# Side-chain swaps in a minibinder against an ABM domain-containing protein

The target was an ABM domain-containing protein from an unclassified Curtobacterium, possibly a single domain of the full protein. Its site was mostly helical and combined hydrophobic residues with polar and acidic ones.

Target sequence: MTELIVVVATLRPKQGSAEALSALVEQYVPVGQQDEGNLRYALHEAGEGILVMLEQWRDQQALEAHGANPAFTEFSTAAKDLLDGPLEVKVLRPRPLGDTAKGAL

Starting minibinder, 79 residues: SAKERLERAARVLEKMAKEGKLKEAASIQKAVLLANIKDPELRKKVAEGYEKAEKGDKKSLEKQFKKGSELLKELIKAQ

Predicted starting complex, target first:
């Protein structure tokens, strides 16, 4: 049995770049959602122009294919000039507990 | 909507160009266009145009940015 993969990706804009970063990310969201094995690709705001993507992938292979997709490469290249530091990525394994609706993604 | 997202991108890119951030604006414009063009031959032509402009002078980049802006307007109308 493969385990679902959860990703938290944080995008911190350079000073003055928040609007451009938001516009770029908005364009990419539907593209990322079409990647095989994507179960969730949800954009969030964390204040001060910081964006957080909450993702769920069917398995590790799906996540790796997403990272290798040329569409993601074009997005990440354009985003690099707008980010204050690297794209911050945490790859998580769910630890389901209690009520499935509340304790698992 | 797709149309609203493209309109927002267009406004941001024009603002960036007016602020003297043409290189950055062109890079983002390229990514936006390539994400939204379905026809492989058009995608290839567009990508080649940006690659050539990136190696050229400021006037070459300005010309490509103008071409990209017109194409983005056409994509918006097609929504």
């Amino acid at each position: 049995m493969t385990e679902l993969i959860v990703v938290v990706a944080t995008l911190r804009p350079k000073q003055g770049s928040a609007e451009a970063l938001s516009a770029l990310v908005e364009q990419y969201v539907p593209v990322g959602q079409q990647d095989e094995g994507n179960l969730r690709y949800a954009l969030h705001e964390a204040g001060e122009g910081i964006l957080v993507m909450l993702e769920q992938w069917r398995d590790q292979q799906a996540l790796e294919a997403h990272g290798a997709n040329p569409a993601f490469t074009e997005f990440s290249t354009a985003a690099k000039d707008l980010l204050d530091g690297p794209l911050e990525v945490k790859v998580l394994r769910p630890r389901p507990l209690g009520d499935t609706a509340k304790g698992a993604l | 909507s797709a149309k609203e997202r493209l309109e927002r991108a267009a406004r941001v890119l024009e603002k960036m160009a007016k602020e003297g951030k043409l290189k950055e604006a062109a890079s983002i414009q390229k990514a936006v266009l390539l994400a939204n063009i379905k026809d492989p031959e058009l995608r290839k032509k567009v990508a080649e145009g940006y690659e050539k402009a990136e190696k050229g002078d400021k006037k070459s980049l300005e010309k490509q940015f103008k071409k990209g802006s017109e194409l983005l307007k056409e994509l918006i109308k097609a929504q």

All structures and binding outcomes here were computed, not measured in a laboratory.

Initially, the binder's first helix lay along the target from E19 to Q27, while its second reached target Q27, E74 and L82. Each variant was built from and compared with the best design so far, called the parent sequence. Every swap was in the binder, and target residues are always labeled as such.

## I to V at position 28

Swapping I to V at position 28 gave a predicted improvement on the parent sequence. On the second helix, isoleucine had rested against target L82. Valine kept that contact and also met target L24, which suggests that the smaller branched side chain fitted better between the leucines. V28 was carried forward.

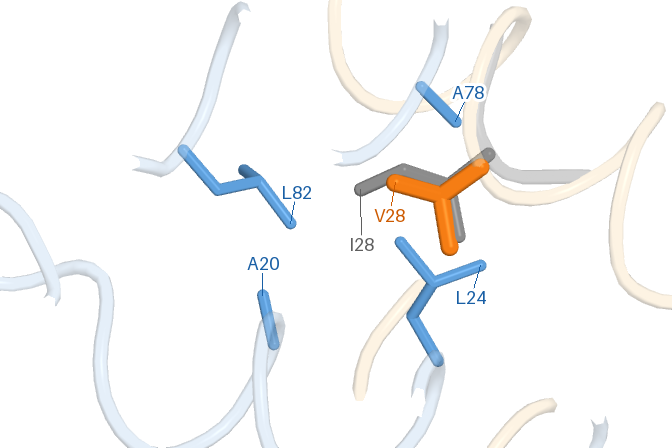
I to V at position 28, with the old side chain in gray, the new one in orange and target A20, L24, A78 and L82 in blue. These views use one predicted model apiece and draw its polar contacts as dashes; the text counts only contacts that most of the models share.

## R to Q at position 5 and K to H at position 30

This variant combined R to Q at position 5 with K to H at position 30, and it appeared to enhance modeled binding. On the first helix, glutamine kept arginine's backbone hydrogen bond to target Q27 but lost its packing against target E26. On the second, histidine stayed against target E74, with a hydrogen bond replacing lysine's salt bridge. These contacts did not explain the gain, and neither swap could be credited alone. Both were kept.

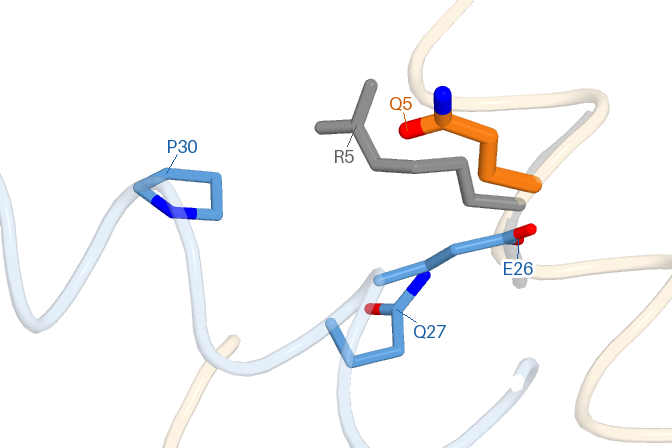
R to Q at position 5, beside target E26, Q27 and P30.

## V to L at position 28

With V to L at position 28, the variant looked like a far worse binder than the parent sequence in the prediction. Leucine retained target L24 but lost target L82. Elsewhere, binder A35 met target Q27 and binder M16 left target A20. Leucine branches farther from the backbone than valine or isoleucine, and that shape may have shifted how the binder sat. V28 stayed.

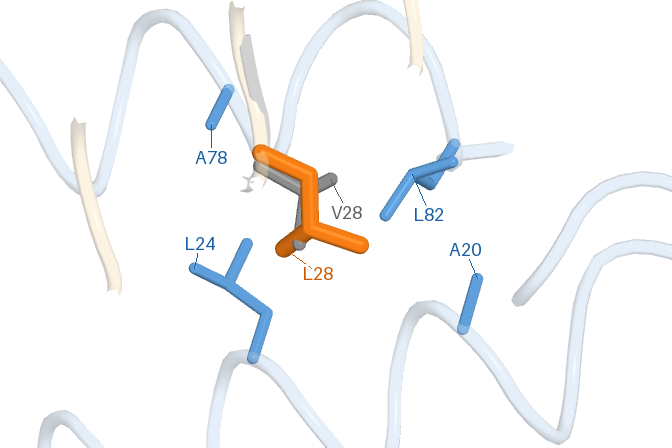
V to L at position 28, among target A20, L24, A78 and L82.

## V to Q at position 28 and A to H at position 35

The pairing of V to Q at position 28 with A to H at position 35 was classed as strongly reducing predicted affinity. Valine had contacted target L24 and L82, and alanine had grazed target Q27 and V31. The variant could not be placed reliably on the target, so its contacts were unknown. A polar amide between leucines is plausibly costly, but either swap could have been responsible. Both were dropped.

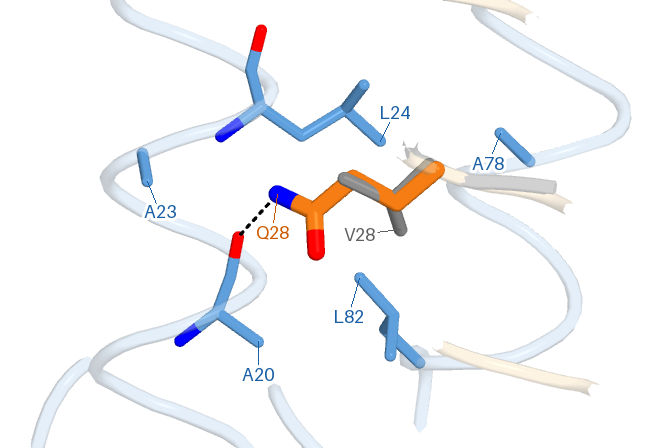
V to Q at position 28, with target A20, A23, L24, A78 and L82.

## Q to R at position 5 and S to A at position 27

Together, Q to R at position 5 and S to A at position 27 gave a predicted regression from the parent sequence. Arginine regained contact with target E26 and kept the backbone hydrogen bond to target Q27. On the second helix, alanine lay against target A78 just as serine had. The contacts offered no clear cause, and neither swap was kept.

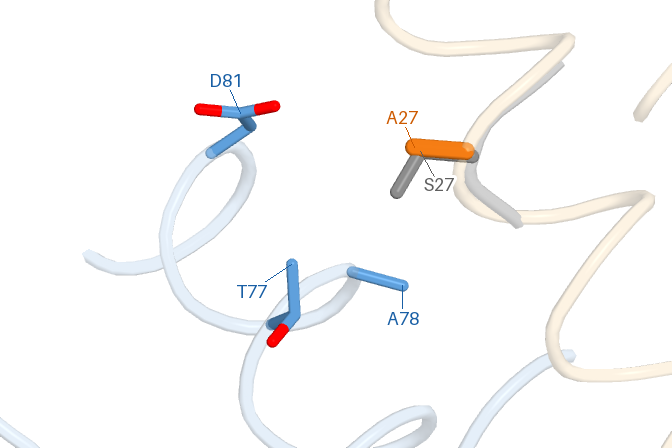
S to A at position 27, near target T77, A78 and D81.

## Q to R at position 5

Modeled alone, Q to R at position 5 appeared to leave binding essentially unaffected. Arginine again added contact with target E26 to the backbone hydrogen bond with target Q27. Separating the swaps pointed to the loss of binder S27 as the likely problem in the previous variant, perhaps because a hydroxyl suits the polar surroundings of target T77 and D81. The parent sequence retained Q5.

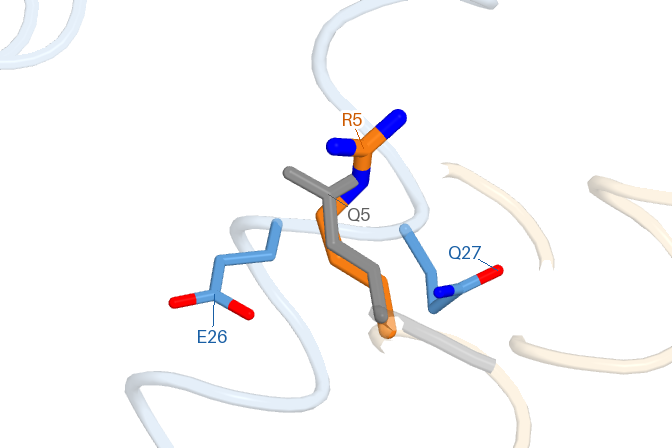
Q to R at position 5, beside target E26 and Q27.

## A to F at position 35

The variant with A to F at position 35 was predicted to be a better binder than the parent sequence. From the second helix, alanine had scarcely reached target Q27 and V31. Phenylalanine settled against both and extended to target Y28, A71 and F75. Its ring probably filled a partly aromatic hollow between the target's helices that a methyl group left empty. F35 was carried forward.

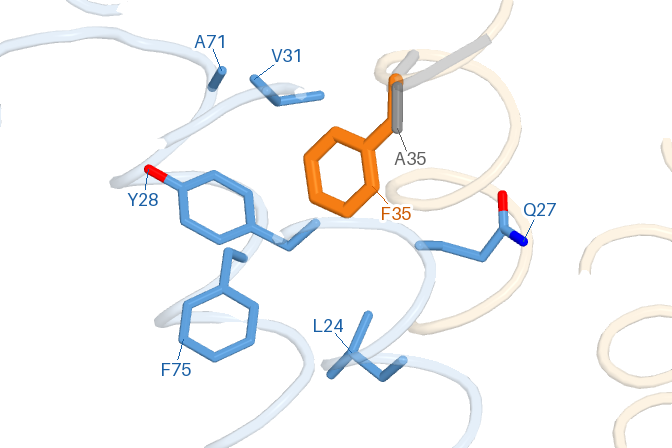
A to F at position 35, among target L24, Q27, Y28, V31, A71 and F75.

## F to I at position 35

The prediction classed F to I at position 35 as affinity-reducing. Isoleucine held on to target Q27, Y28 and V31 but not target A71 or F75. Binder Q5 also lost its hydrogen bond to target Q27, and binder V12 left target A23. The shorter side chain, though hydrophobic, seemed unable to span the hollow. F35 stayed.

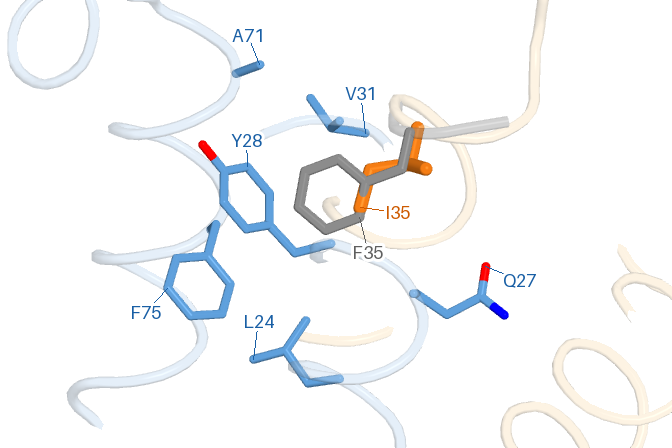
F to I at position 35, among target L24, Q27, Y28, V31, A71 and F75.

## L to I at position 34

Swapping L to I at position 34 brought no appreciable change in predicted binding. Leucine, on the second helix, had leaned on target E74, whereas isoleucine only brushed it. A hydrogen bond from binder R8 to target S22 also disappeared. Neither contact seemed to contribute much, and L34 was retained.

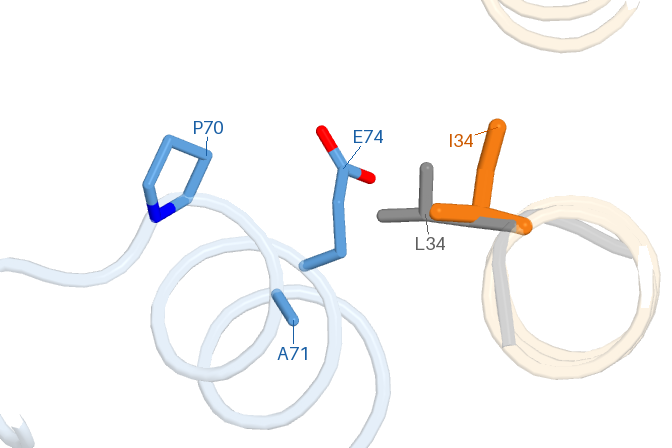
L to I at position 34, near target P70, A71 and E74.

## A to F at position 31

Here the swap was A to F at position 31, and it appeared to impair modeled binding severely. Alanine, on the second helix, had touched target E74. The new ring reached target L24, Q27, Y28, E74 and F75, but binder F35 lost target Q27 and Y28 and met target E74 instead. Binder R8 also lost its bond to target S22. One helical turn apart, the rings probably competed for the same space, so new contacts came at a neighbor's expense. A31 stayed.

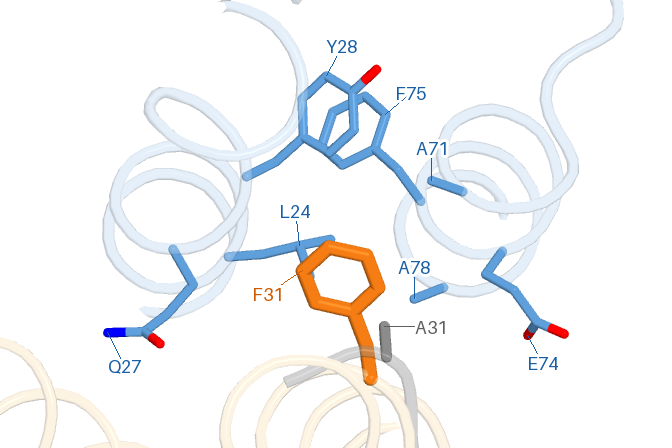
A to F at position 31, with target L24, Q27, Y28, E74 and F75.

## H to K at position 30

With H to K at position 30, the variant looked like a better binder than the parent sequence in the prediction. Lysine remained against target E74 and replaced histidine's hydrogen bond with a salt bridge. That charge pairing apparently outweighed losses on the first helix, where the hydrogen bonds to target Q27 and S22 and the contact of binder V12 with target A23 disappeared. The starting K30 was thus restored, showing that a swap accepted in a pair need not help on its own in a later parent sequence.

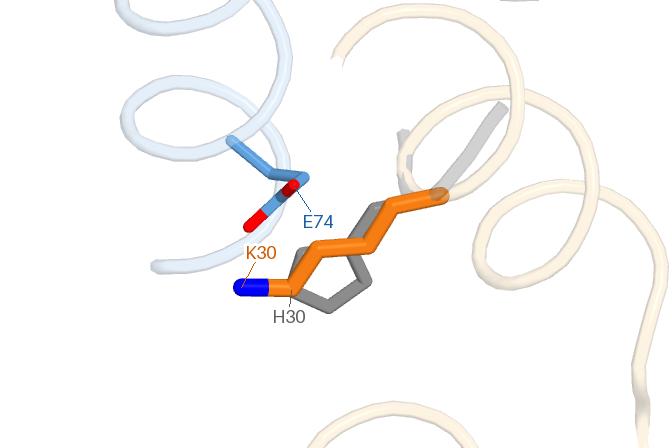
H to K at position 30, beside target E74.

## R to K at position 8 and V to Q at position 32

The combination of R to K at position 8 and V to Q at position 32 was computed to be affinity-reducing. On the first helix, lysine preserved the salt bridge with target E26 and added contact with target A23. On the second, glutamine lay against target Q27 as valine had, and binder A31 gained contact with target E74. These changes neither explained the decline nor singled out a swap. Both were discarded.

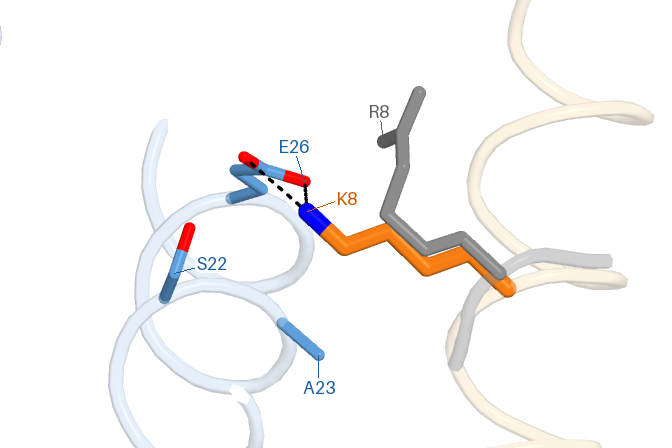
R to K at position 8, near target S22, A23 and E26.

## L to M at position 6

Swapping L to M at position 6 left predicted binding about level with the parent sequence. Both side chains only skimmed target Q27 from the first helix, which may explain the tolerance. Binder Q5 regained its hydrogen bond to target Q27 and binder V12 its contact with target A23, without evident benefit. L6 stayed.

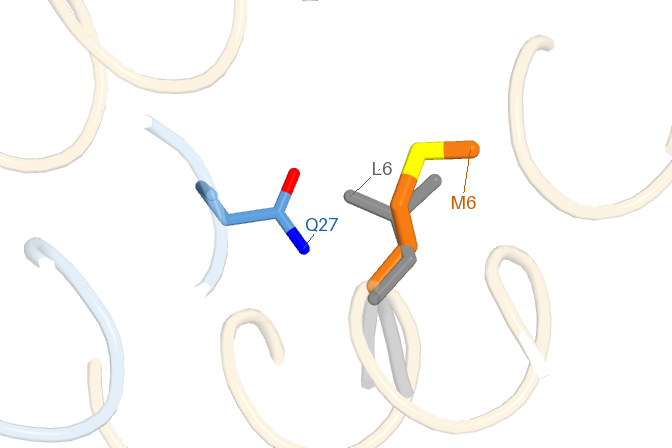
L to M at position 6, beside target Q27.

## V to D at position 32

When V to D at position 32 was modeled, binding appeared largely unaffected. Aspartate took over valine's contact with target Q27, and binder Q5 recovered its backbone hydrogen bond to that residue. Tolerance of a charge suggested a position partly open to water. V32 was retained.

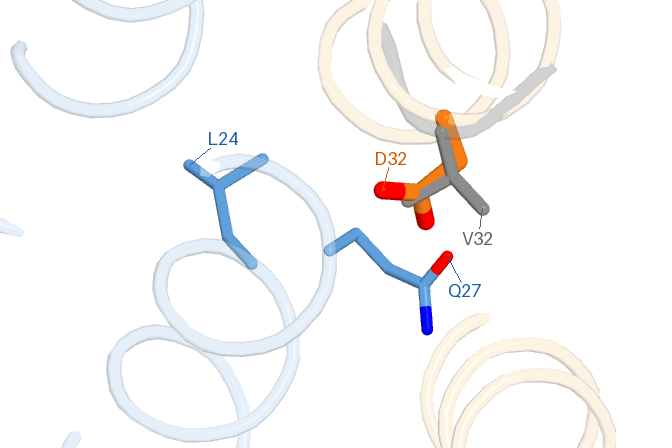
V to D at position 32, near target L24 and Q27.

## A to Q at position 31

The variant with A to Q at position 31 was predicted to bind far worse than the parent sequence. Alanine had made only light contact with target L24, E74 and A78. Glutamine pressed against target E74, while binder K30 lost both its packing and its salt bridge there, and binder E24 left target D81. As with phenylalanine, a larger side chain seemed to displace its neighbors. A31 stayed.

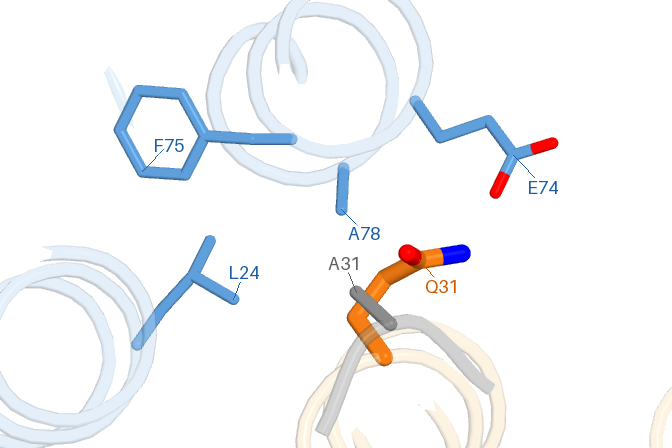
A to Q at position 31, among target L24, E74, F75 and A78.

## F to L at position 35

The swap of F to L at position 35 was classed as reducing predicted affinity. Leucine kept target Q27, Y28 and V31 but traded target F75 for target A71. Binder A31 gained contact with target E74, while binder K30 lost its salt bridge. Both leucine and isoleucine missed target F75, suggesting that the ring's reach or aromatic character mattered. F35 stayed.

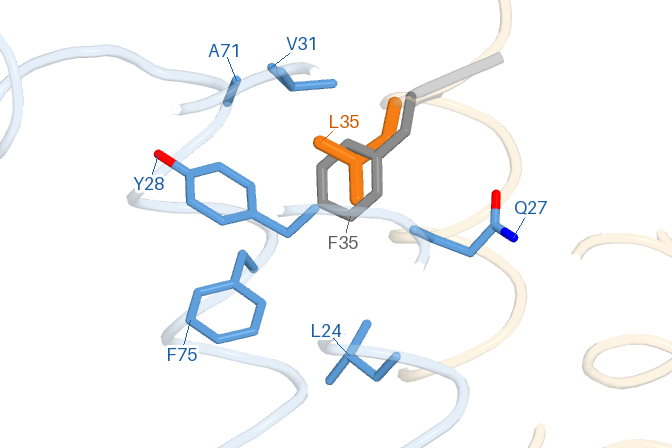
F to L at position 35, among target L24, Q27, Y28, V31, A71 and F75.

## What this target wants from a binder

The best design carried R to Q at position 5, I to V at position 28 and A to F at position 35. It was predicted to bind far better than the starting design, with a confidently modeled interface.

Final sequence: SAKEQLERAARVLEKMAKEGKLKEAASVQKAVLLFNIKDPELRKKVAEGYEKAEKGDKKSLEKQFKKGSELLKELIKAQ

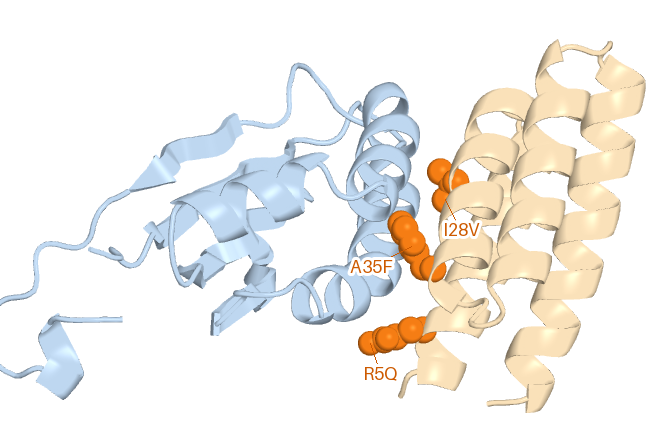
The final complex, with the target in pale blue, the binder in pale orange and the side chains changed from the start as orange spheres.

The predictions favor a second helix with two well-fitted hydrophobic anchors: valine at position 28 against target L24, and phenylalanine at position 35 against target Q27, Y28, V31 and F75. Between them, they favor a small alanine at position 31 and a lysine at position 30 to pair with target E74. Serine is probably preferable to alanine at position 27.

Around this core, binder R8 and K15 formed salt bridges with target E26 and E19, respectively. Binder V12 and M16 covered target A20, binder E24 met target D81, and binder N36 hydrogen-bonded to target Q27. None of these was swapped alone, so their individual worth remained unknown. Positions 5, 6, 32 and 34 tolerated the single swaps tried.

The predictions disfavor leucine, and possibly polar residues, at position 28, aliphatic replacements for the ring at position 35, and added bulk at position 31, whether aromatic or polar.